The target is a bacterial DUF507 family protein.

Target sequence: MTRAYEEIIDFIAAGTTPKRVIAFQPSEEVKARVADLIHREKTNGLSSEESSELNQYLQLEHLMRLAKARARAHLADEQLH

Starting antibody Fv: VH: QVQLQESGPGLVKPSETLSLTCTVSGFSVSTNYAHWVRQAPGKGLEWLGVIYFGGLTDYNTPFTSRLTISVDTSKNQFSLKLSSVTAADTAVYYCARTFLNALAHWGQGTLVTVSS VL: EIVLTQSPDFQSVTPKEKVTITCRASQSVSSYLHWYQQKPDQSPKLLIKHASSLQSGIPSRFSGSGSGTDFTLTINSLEAEDAATYYCQQNSGSPTTFGQGTKLEIK

A model of the two together, with the target as the first chain:
């Protein structure tokens, strides 16, 4: 199984536009994986590898939130011209 | 066990550059990112900025012209430089690491006083 | 910039009482809101992440709730050691910001 953050890496590596950045959503498979990791972190704990995977995903998800905000600002500026 | 430790001069003269180092263990600076946060005496917490893995930085707006955050992967260290300091920059400076979306690990802080 | 406003700024409390601290965001932060405790001369310590998830090693008397703009930190049976300043923090957007702090003292 690919690690949860690899979808974000592949999206970035393929090249993109502001509209595509804003629309990006993780697949249902990734959402389910992340939900499982979060649940187990709250209850039974994670292995060090699982903890690292979840942390790396959350760091990239945070960067994607920032990128979406920048993309919206960029499109808004283009509309003013 | 994750540890962060700030180090640097405790006294800096006005108009000079404040320079601090955060030495970390228990995680790699190449796959994590860390923040600098300060607290003036008797005041609240003020976020200064973050360095992401890959070396990209994001700074709080008042500091964009004066602040540089950098990483040295060979020493597993983060650094802060704040130029043109004044008495208003007197504060305790913390480095902190994001883990699972929150600032879960903090250094013990180092007081920097800006005074002639 | 997302402004976080805490209430109250200060509260004098008795042990065993229930304490509620609020944090209001100037715009939605979803659940990207975290709570920290800072005792005198110490570093901040993470209590609650992601609005309601208790950090490992934190006593169960601490809890968090809310989403969007209105958040609450609750201490269900105050201990003397809980005298500290409490901060909320958001990382929904950039810059990340902290609330102004709520200081709890023991009567």
């Amino acid at each position: 199984m690919t690690r949860a953050y690899e979808e974000i890496i592949d999206f970035i590596a393929a090249g993109t536009t502001p509209k595509r950045v804003i629309a990006f959503q993780p697949s249902e498979e990734v959402k389910a994986r992340v939900a499982d990791l979060i649940h187990r972190e709250k209850t039974n704990g994670l292995s060090s590898e699982e903890s690292s995977e979840l942390n790396q995903y959350l760091q990239l998800e945070h960067l994607m939130r920032l990128a979406k905000a920048r993309a919206r600002a960029h499109l808004a500026d283009e509309q003013l011209h | 066990q994750v540890q962060l430790q700030e180090s640097g001069p405790g006294l800096v003269k006005p108009s000079e550059t404040l320079s601090l180092t955060c030495t970390v263990s228990g995680f790699s600076v190449s796959t994590n990112y860390a923040h600098w946060v300060r607290q003036a005496p008797g005041k609240g917490l003020e976020w200064l900025g973050v360095i992401y893995f890959g070396g990209l930085t994001d700074y709080n707006t008042p500091f964009t012209s004066r602040l540089t955050i950098s990483v040295d992967t060979s020493k597993n260290q983060f650094s802060l430089k704040l130029s043109s300091v004044t008495a208003a920059d007197t504060a305790v400076y913390y480095c902190a690491r994001t883990f699972l979306n929150a600032l879960a690990h903090w250094g013990q802080g180092t007081l920097v006083t800006v005074s002639s | 910039e997302i402004v976080l406003t805490q209430s109250p700024d200060f509260q004098s409390v008795t042990p065993k009482e229930k304490v509620t601290i609020t944090c209001r965001a100037s715009q939605s932060v979803s659940s990207y809101l975290h709570w920290y405790q800072q005792k005198p001369d110490q570093s901040p310590k993470l209590l609650i992440k992601h609005a309601s998830s208790l950090q490992s090693g934190i006593p169960s008397r601490f809890s968090g709730s809310g989403s969007g703009t209105d958040f609450t930190l609750t201490i269900n049976s105050l201990e003397a050691e809980d005298a500290a300043t409490y901060y909320c923090q958001q990382n929904s957007g950039s810059p990340t910001t902290f609330g102004q702090g709520t200081k709890l003292e023991i009567k």

Nothing here has been tested at the bench: all structures and effects on binding are computed predictions.

Problem: With each chain numbered sequentially (H: heavy, L: light, target unprefixed), what does H:D58W/H:L100V, in CDR-H2 and CDR-H3, do to the starting baseline?

Solution: The predicted effect is strongly negative. In the baseline, H:D58 only grazes R70, whereas H:L100 nestles against E41, L54, N55 and L58 and hydrogen-bonds to N55 through its backbone. Valine may be too short for this patch, but the variant cannot be placed reliably, and either substitution could be responsible.

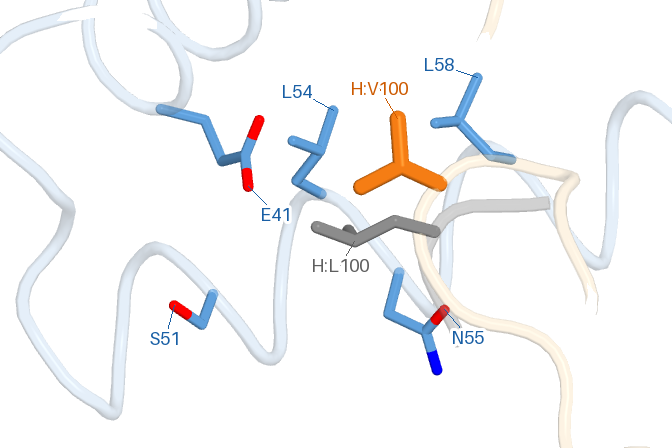
H:L100V near E41, L54, N55 and L58, with the old side chain gray, the new one orange and target residues blue. The close-ups each come from a single predicted structure, whose polar contacts are dashed; the text counts only contacts that most of the models share.

Problem: How does L:S92Y in CDR-L3 fare?

Solution: The predicted effect is neutral, so serine stays. Tyrosine keeps the backbone hydrogen bond to R65 and also rests against that residue, without evident benefit.

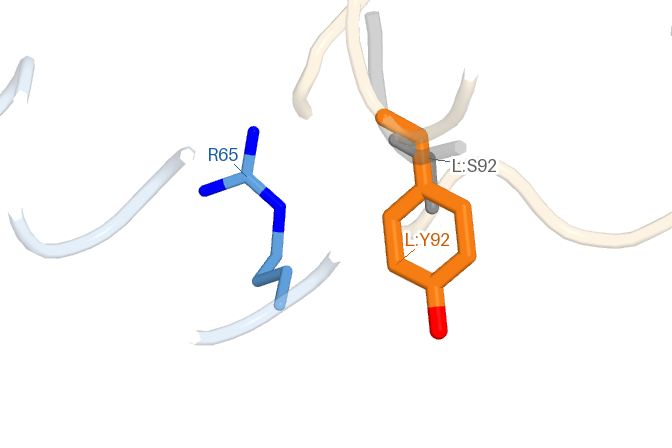
L:S92Y beside R65.

Problem: What follows from H:Y33F/H:R97G/H:F99R, spanning CDR-H1 and CDR-H3?

Solution: It is predicted to impair binding severely. Originally H:Y33 lies against Q59 and H:F99 against N55, which H:R97 hardly reaches. The variant removes a hydroxyl and relocates a positive charge, but with no dependable pose, its contacts cannot explain the loss.

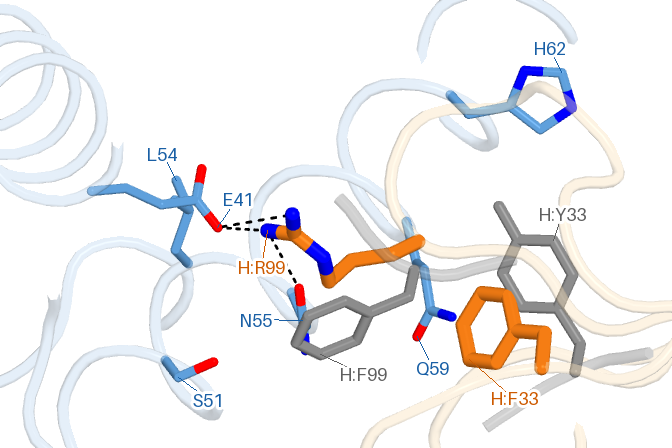
H:Y33F/H:F99R with N55, Q59 and H62.

Problem: What does H:Y52M do in CDR-H2?

Solution: It is predicted to improve binding and becomes the baseline. Tyrosine leans on H62 and L63, while methionine meets L66. A flexible, nonpolar side chain may fit this leucine-bearing stretch of helix more comfortably.

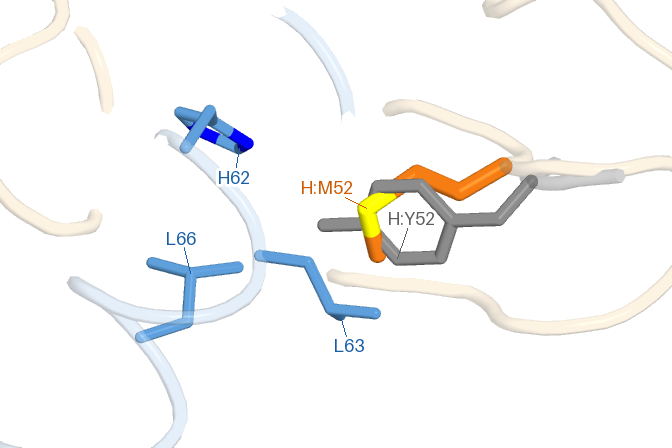
H:Y52M with H62, L63 and L66.

Problem: How does H:Y33N/H:F53H/H:F99L, touching each heavy-chain CDR, compare?

Solution: The predicted effect is sharply negative. In the baseline, H:Y33 packs against and hydrogen-bonds with Q59 and H62, H:F53 covers Q59 and L60, and H:F99 meets N55. Smaller or more polar replacements probably cover the helix less well, though the variant's pose is too uncertain to tell.

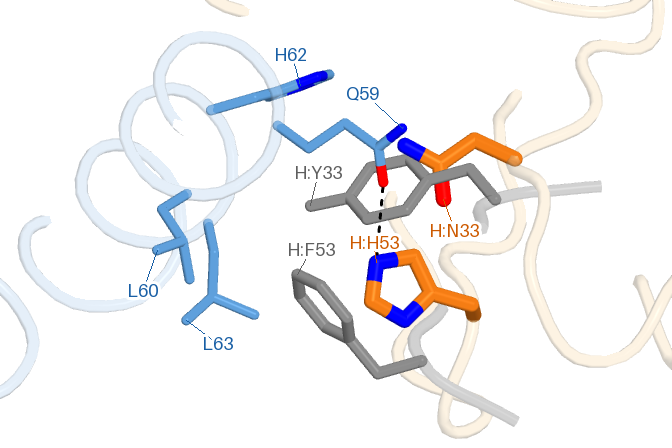
H:Y33N/H:F53H facing Q59, L60, H62 and L63.

Problem: What happens with H:Y33W/L:Y32F, in CDR-H1 and CDR-L1?

Solution: The predicted effect is positive, and both substitutions join the baseline. H:W33 gives up tyrosine's hydrogen bonds but extends its packing from Q59 and H62 to L63. L:F32 stays against R65 and loses the hydrogen bond to E61, while L:N91 gains packing and a backbone hydrogen bond with H62. Broader packing may outweigh the lost bonds, but this variant cannot separate the substitutions.

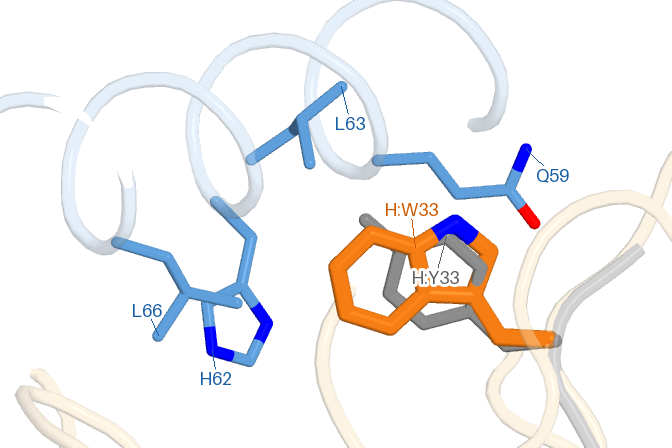
H:Y33W alongside Q59, H62, L63 and L66.

Problem: What about H:N101G/L:F32Y/L:T96Q, in CDR-H3, CDR-L1 and CDR-L3?

Solution: Together they are predicted to improve binding, and all are carried forward. The restored L:Y32 hydrogen-bonds to E61 and R65 and packs against both. H:G101 largely gives up asparagine's contact with L58, which H:L100 also leaves. L:Q96 just brushes H62, where threonine has no lasting contact. The tyrosine hydroxyl plausibly contributes, although its share is not isolated.

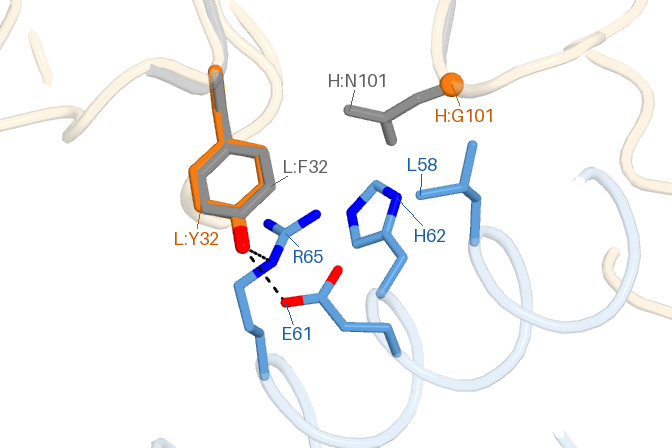
L:F32Y/H:N101G with L58, E61, H62 and R65.

Problem: How does L:Y32V in CDR-L1 perform?

Solution: Its predicted effect is negative, so tyrosine stays. Valine scarcely reaches R65 and forfeits the hydrogen bonds and packing with E61 and R65. This charged pair seems to suit a long ring with a polar tip.

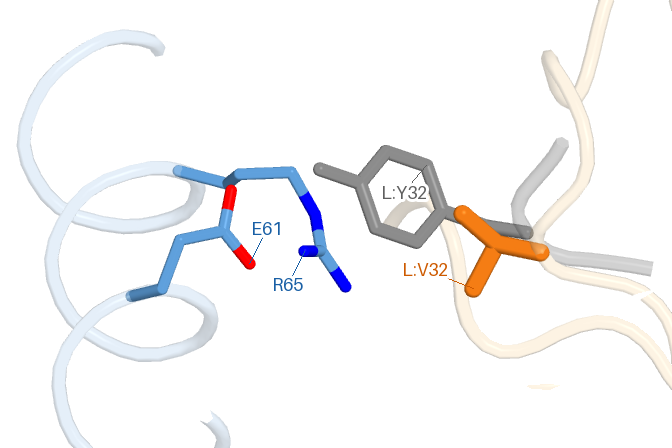
L:Y32V opposite E61 and R65.

Problem: What does H:N32F/H:F53Y do in CDR-H1 and CDR-H2?

Solution: The pair is predicted to impair binding. H:F32, like the asparagine, only skims N55 and Q59. H:Y53 stays against L60 but trades packing on Q59 for a hydrogen bond. That trade may be unfavorable, or the bulk of H:F32 may disturb its loop.

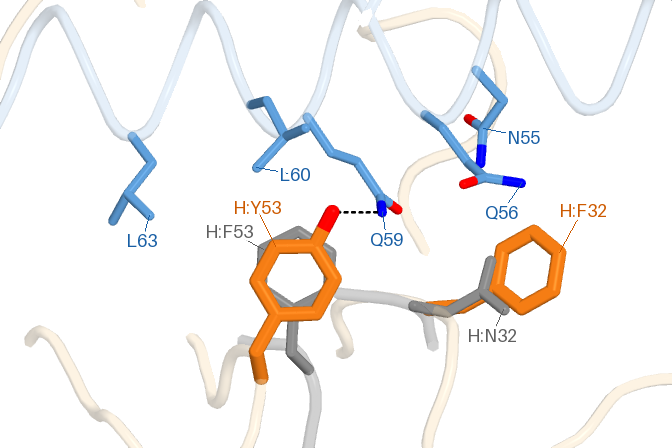
H:N32F/H:F53Y near N55, Q59 and L60.

Problem: What results from H:A34L/L:S92Y/L:Q96F, in CDR-H1 and CDR-L3?

Solution: The predicted effect is negative. Neither alanine nor leucine at H:34 steadily engages the target. L:Y92 adds packing on R65 and L:F96 sits more fully against H62, but L:Y32 loses its packing on E61. The added bulk may crowd an already fitted region.

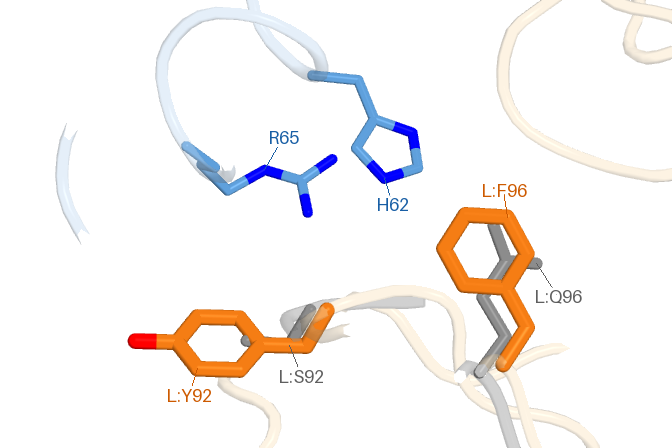
L:S92Y/L:Q96F beside H62 and R65.

Problem: What happens when H:W33Y returns CDR-H1 to its starting sequence?

Solution: The reversal is predicted to impair binding. Tyrosine adds a hydrogen bond to the Q59 backbone but loses L63, and L:N91 lets go of H62. This lone substitution shows tryptophan's modelled advantage, probably owed to its wider ring.

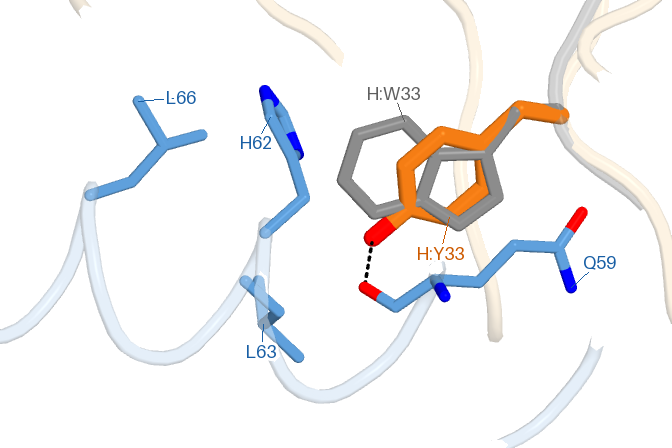
H:W33Y with Q59, H62, L63 and L66.

Problem: How does H:W33Q/L:K49N, in CDR-H1 and the light-chain framework, fare?

Solution: A large negative effect is predicted. Glutamine offers a hydrogen bond to H62 in place of tryptophan's broad packing, and asparagine loses lysine's salt bridge to E41. Elsewhere, H:F53 comes off Q59, and hydrogen bonds from L:Y32 to R65 and L:N91 to H62 disappear, suggesting widespread loosening.

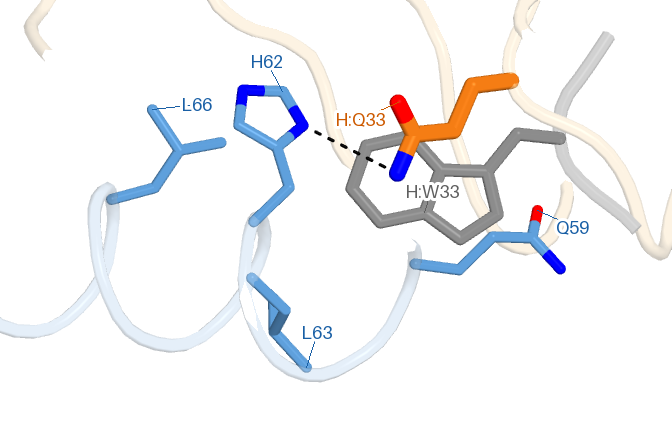
H:W33Q near Q59, H62, L63 and L66.

Problem: What does H:F99M/L:K49G do in CDR-H3 and the framework?

Solution: It is predicted to impair binding greatly. Methionine preserves the packing on N55, but glycine cannot pair with E41, and H:T31 loses its backbone hydrogen bond to Q59. Both variants lacking L:K49 fare badly, which implicates the salt bridge, though neither changes it alone.

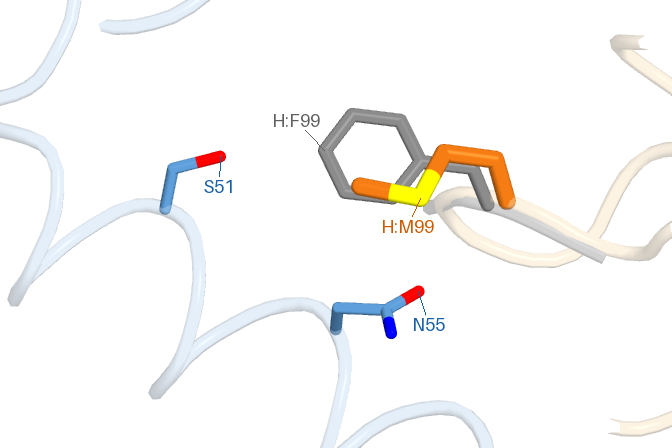
H:F99M beside S51 and N55.

Problem: How does H:L100H/L:N91D/L:G93A, in CDR-H3 and CDR-L3, compare?

Solution: Predicted binding is essentially unchanged, and the baseline stands. Histidine keeps leucine's contacts and adds hydrogen bonds to E41 and S51. L:D91 gains a salt bridge to R65, while L:A93 loses glycine's faint contact there. Meanwhile L:Y32 and L:S92 lose their hydrogen bonds to R65, so gains and losses may cancel.

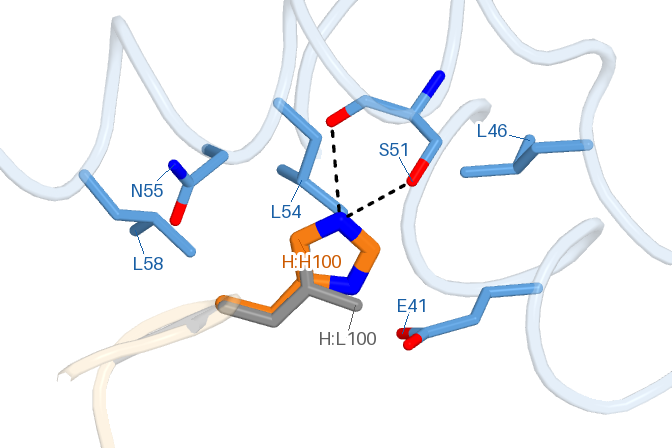
H:L100H among E41, S51, L54 and N55.

Problem: What does L:G93E do in CDR-L3?

Solution: The predicted effect is neutral, and glycine is kept. Glycine grazes R65, whereas glutamate finds no steady partner despite its complementary charge. H:W33 loses its backbone hydrogen bond to Q59 at no apparent cost.

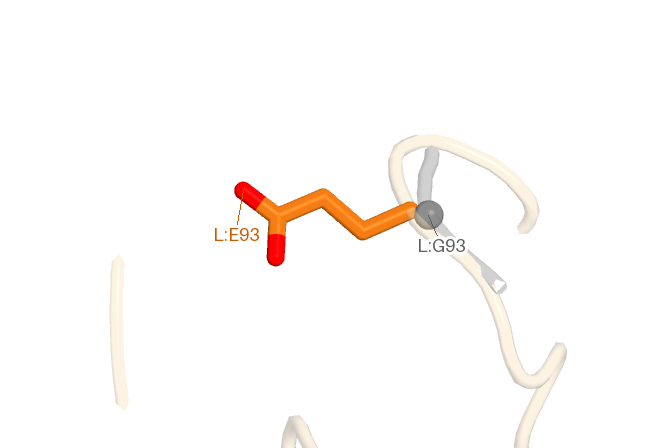
L:G93E, with no target residue close enough to draw.

The best design overall carries H:Y33W/H:Y52M/H:N101G/L:T96Q. It has a confidently modelled interface and is predicted to bind far better than the starting antibody.

Final sequence: VH: QVQLQESGPGLVKPSETLSLTCTVSGFSVSTNWAHWVRQAPGKGLEWLGVIMFGGLTDYNTPFTSRLTISVDTSKNQFSLKLSSVTAADTAVYYCARTFLGALAHWGQGTLVTVSS VL: EIVLTQSPDFQSVTPKEKVTITCRASQSVSSYLHWYQQKPDQSPKLLIKHASSLQSGIPSRFSGSGSGTDFTLTINSLEAEDAATYYCQQNSGSPQTFGQGTKLEIK

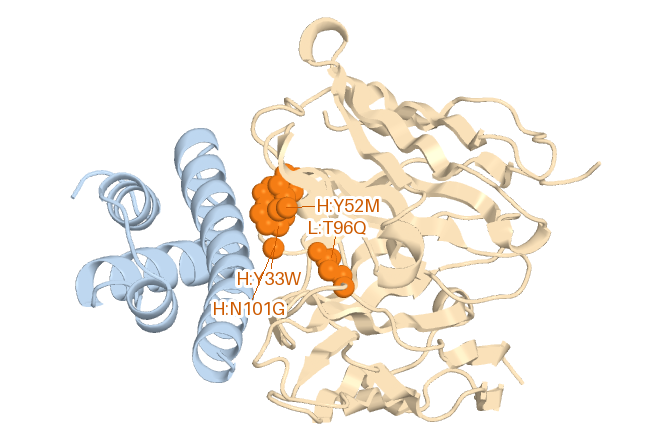
The final complex, with the target pale blue, the binder pale orange and side chains that differ from the start as orange spheres.

The predictions favor broad, mostly nonpolar coverage of the target's helical face: tryptophan at H:33 across Q59, H62 and L63, methionine at H:52 against L66, and phenylalanine at H:53 over Q59 and L60. H:F99 and H:L100 cover the N55 region, where histidine at H:100 is tolerated in combination with other substitutions.

Charged target residues appear to want matching polar partners, chiefly tyrosine at L:32 for E61 and R65, and probably lysine at L:49 for E41. L:S53 hydrogen-bonds to K42, and the backbones of H:T31, L:N91 and L:S92 hold Q59, H62 and R65.

The predictions disfavor shrinking H:33 or L:32, and they go against combinations that remove L:K49, replace several heavy-chain aromatics or add bulk at several sites. An extra hydrogen bond or salt bridge does not ensure a predicted gain, especially when existing contacts are lost alongside it.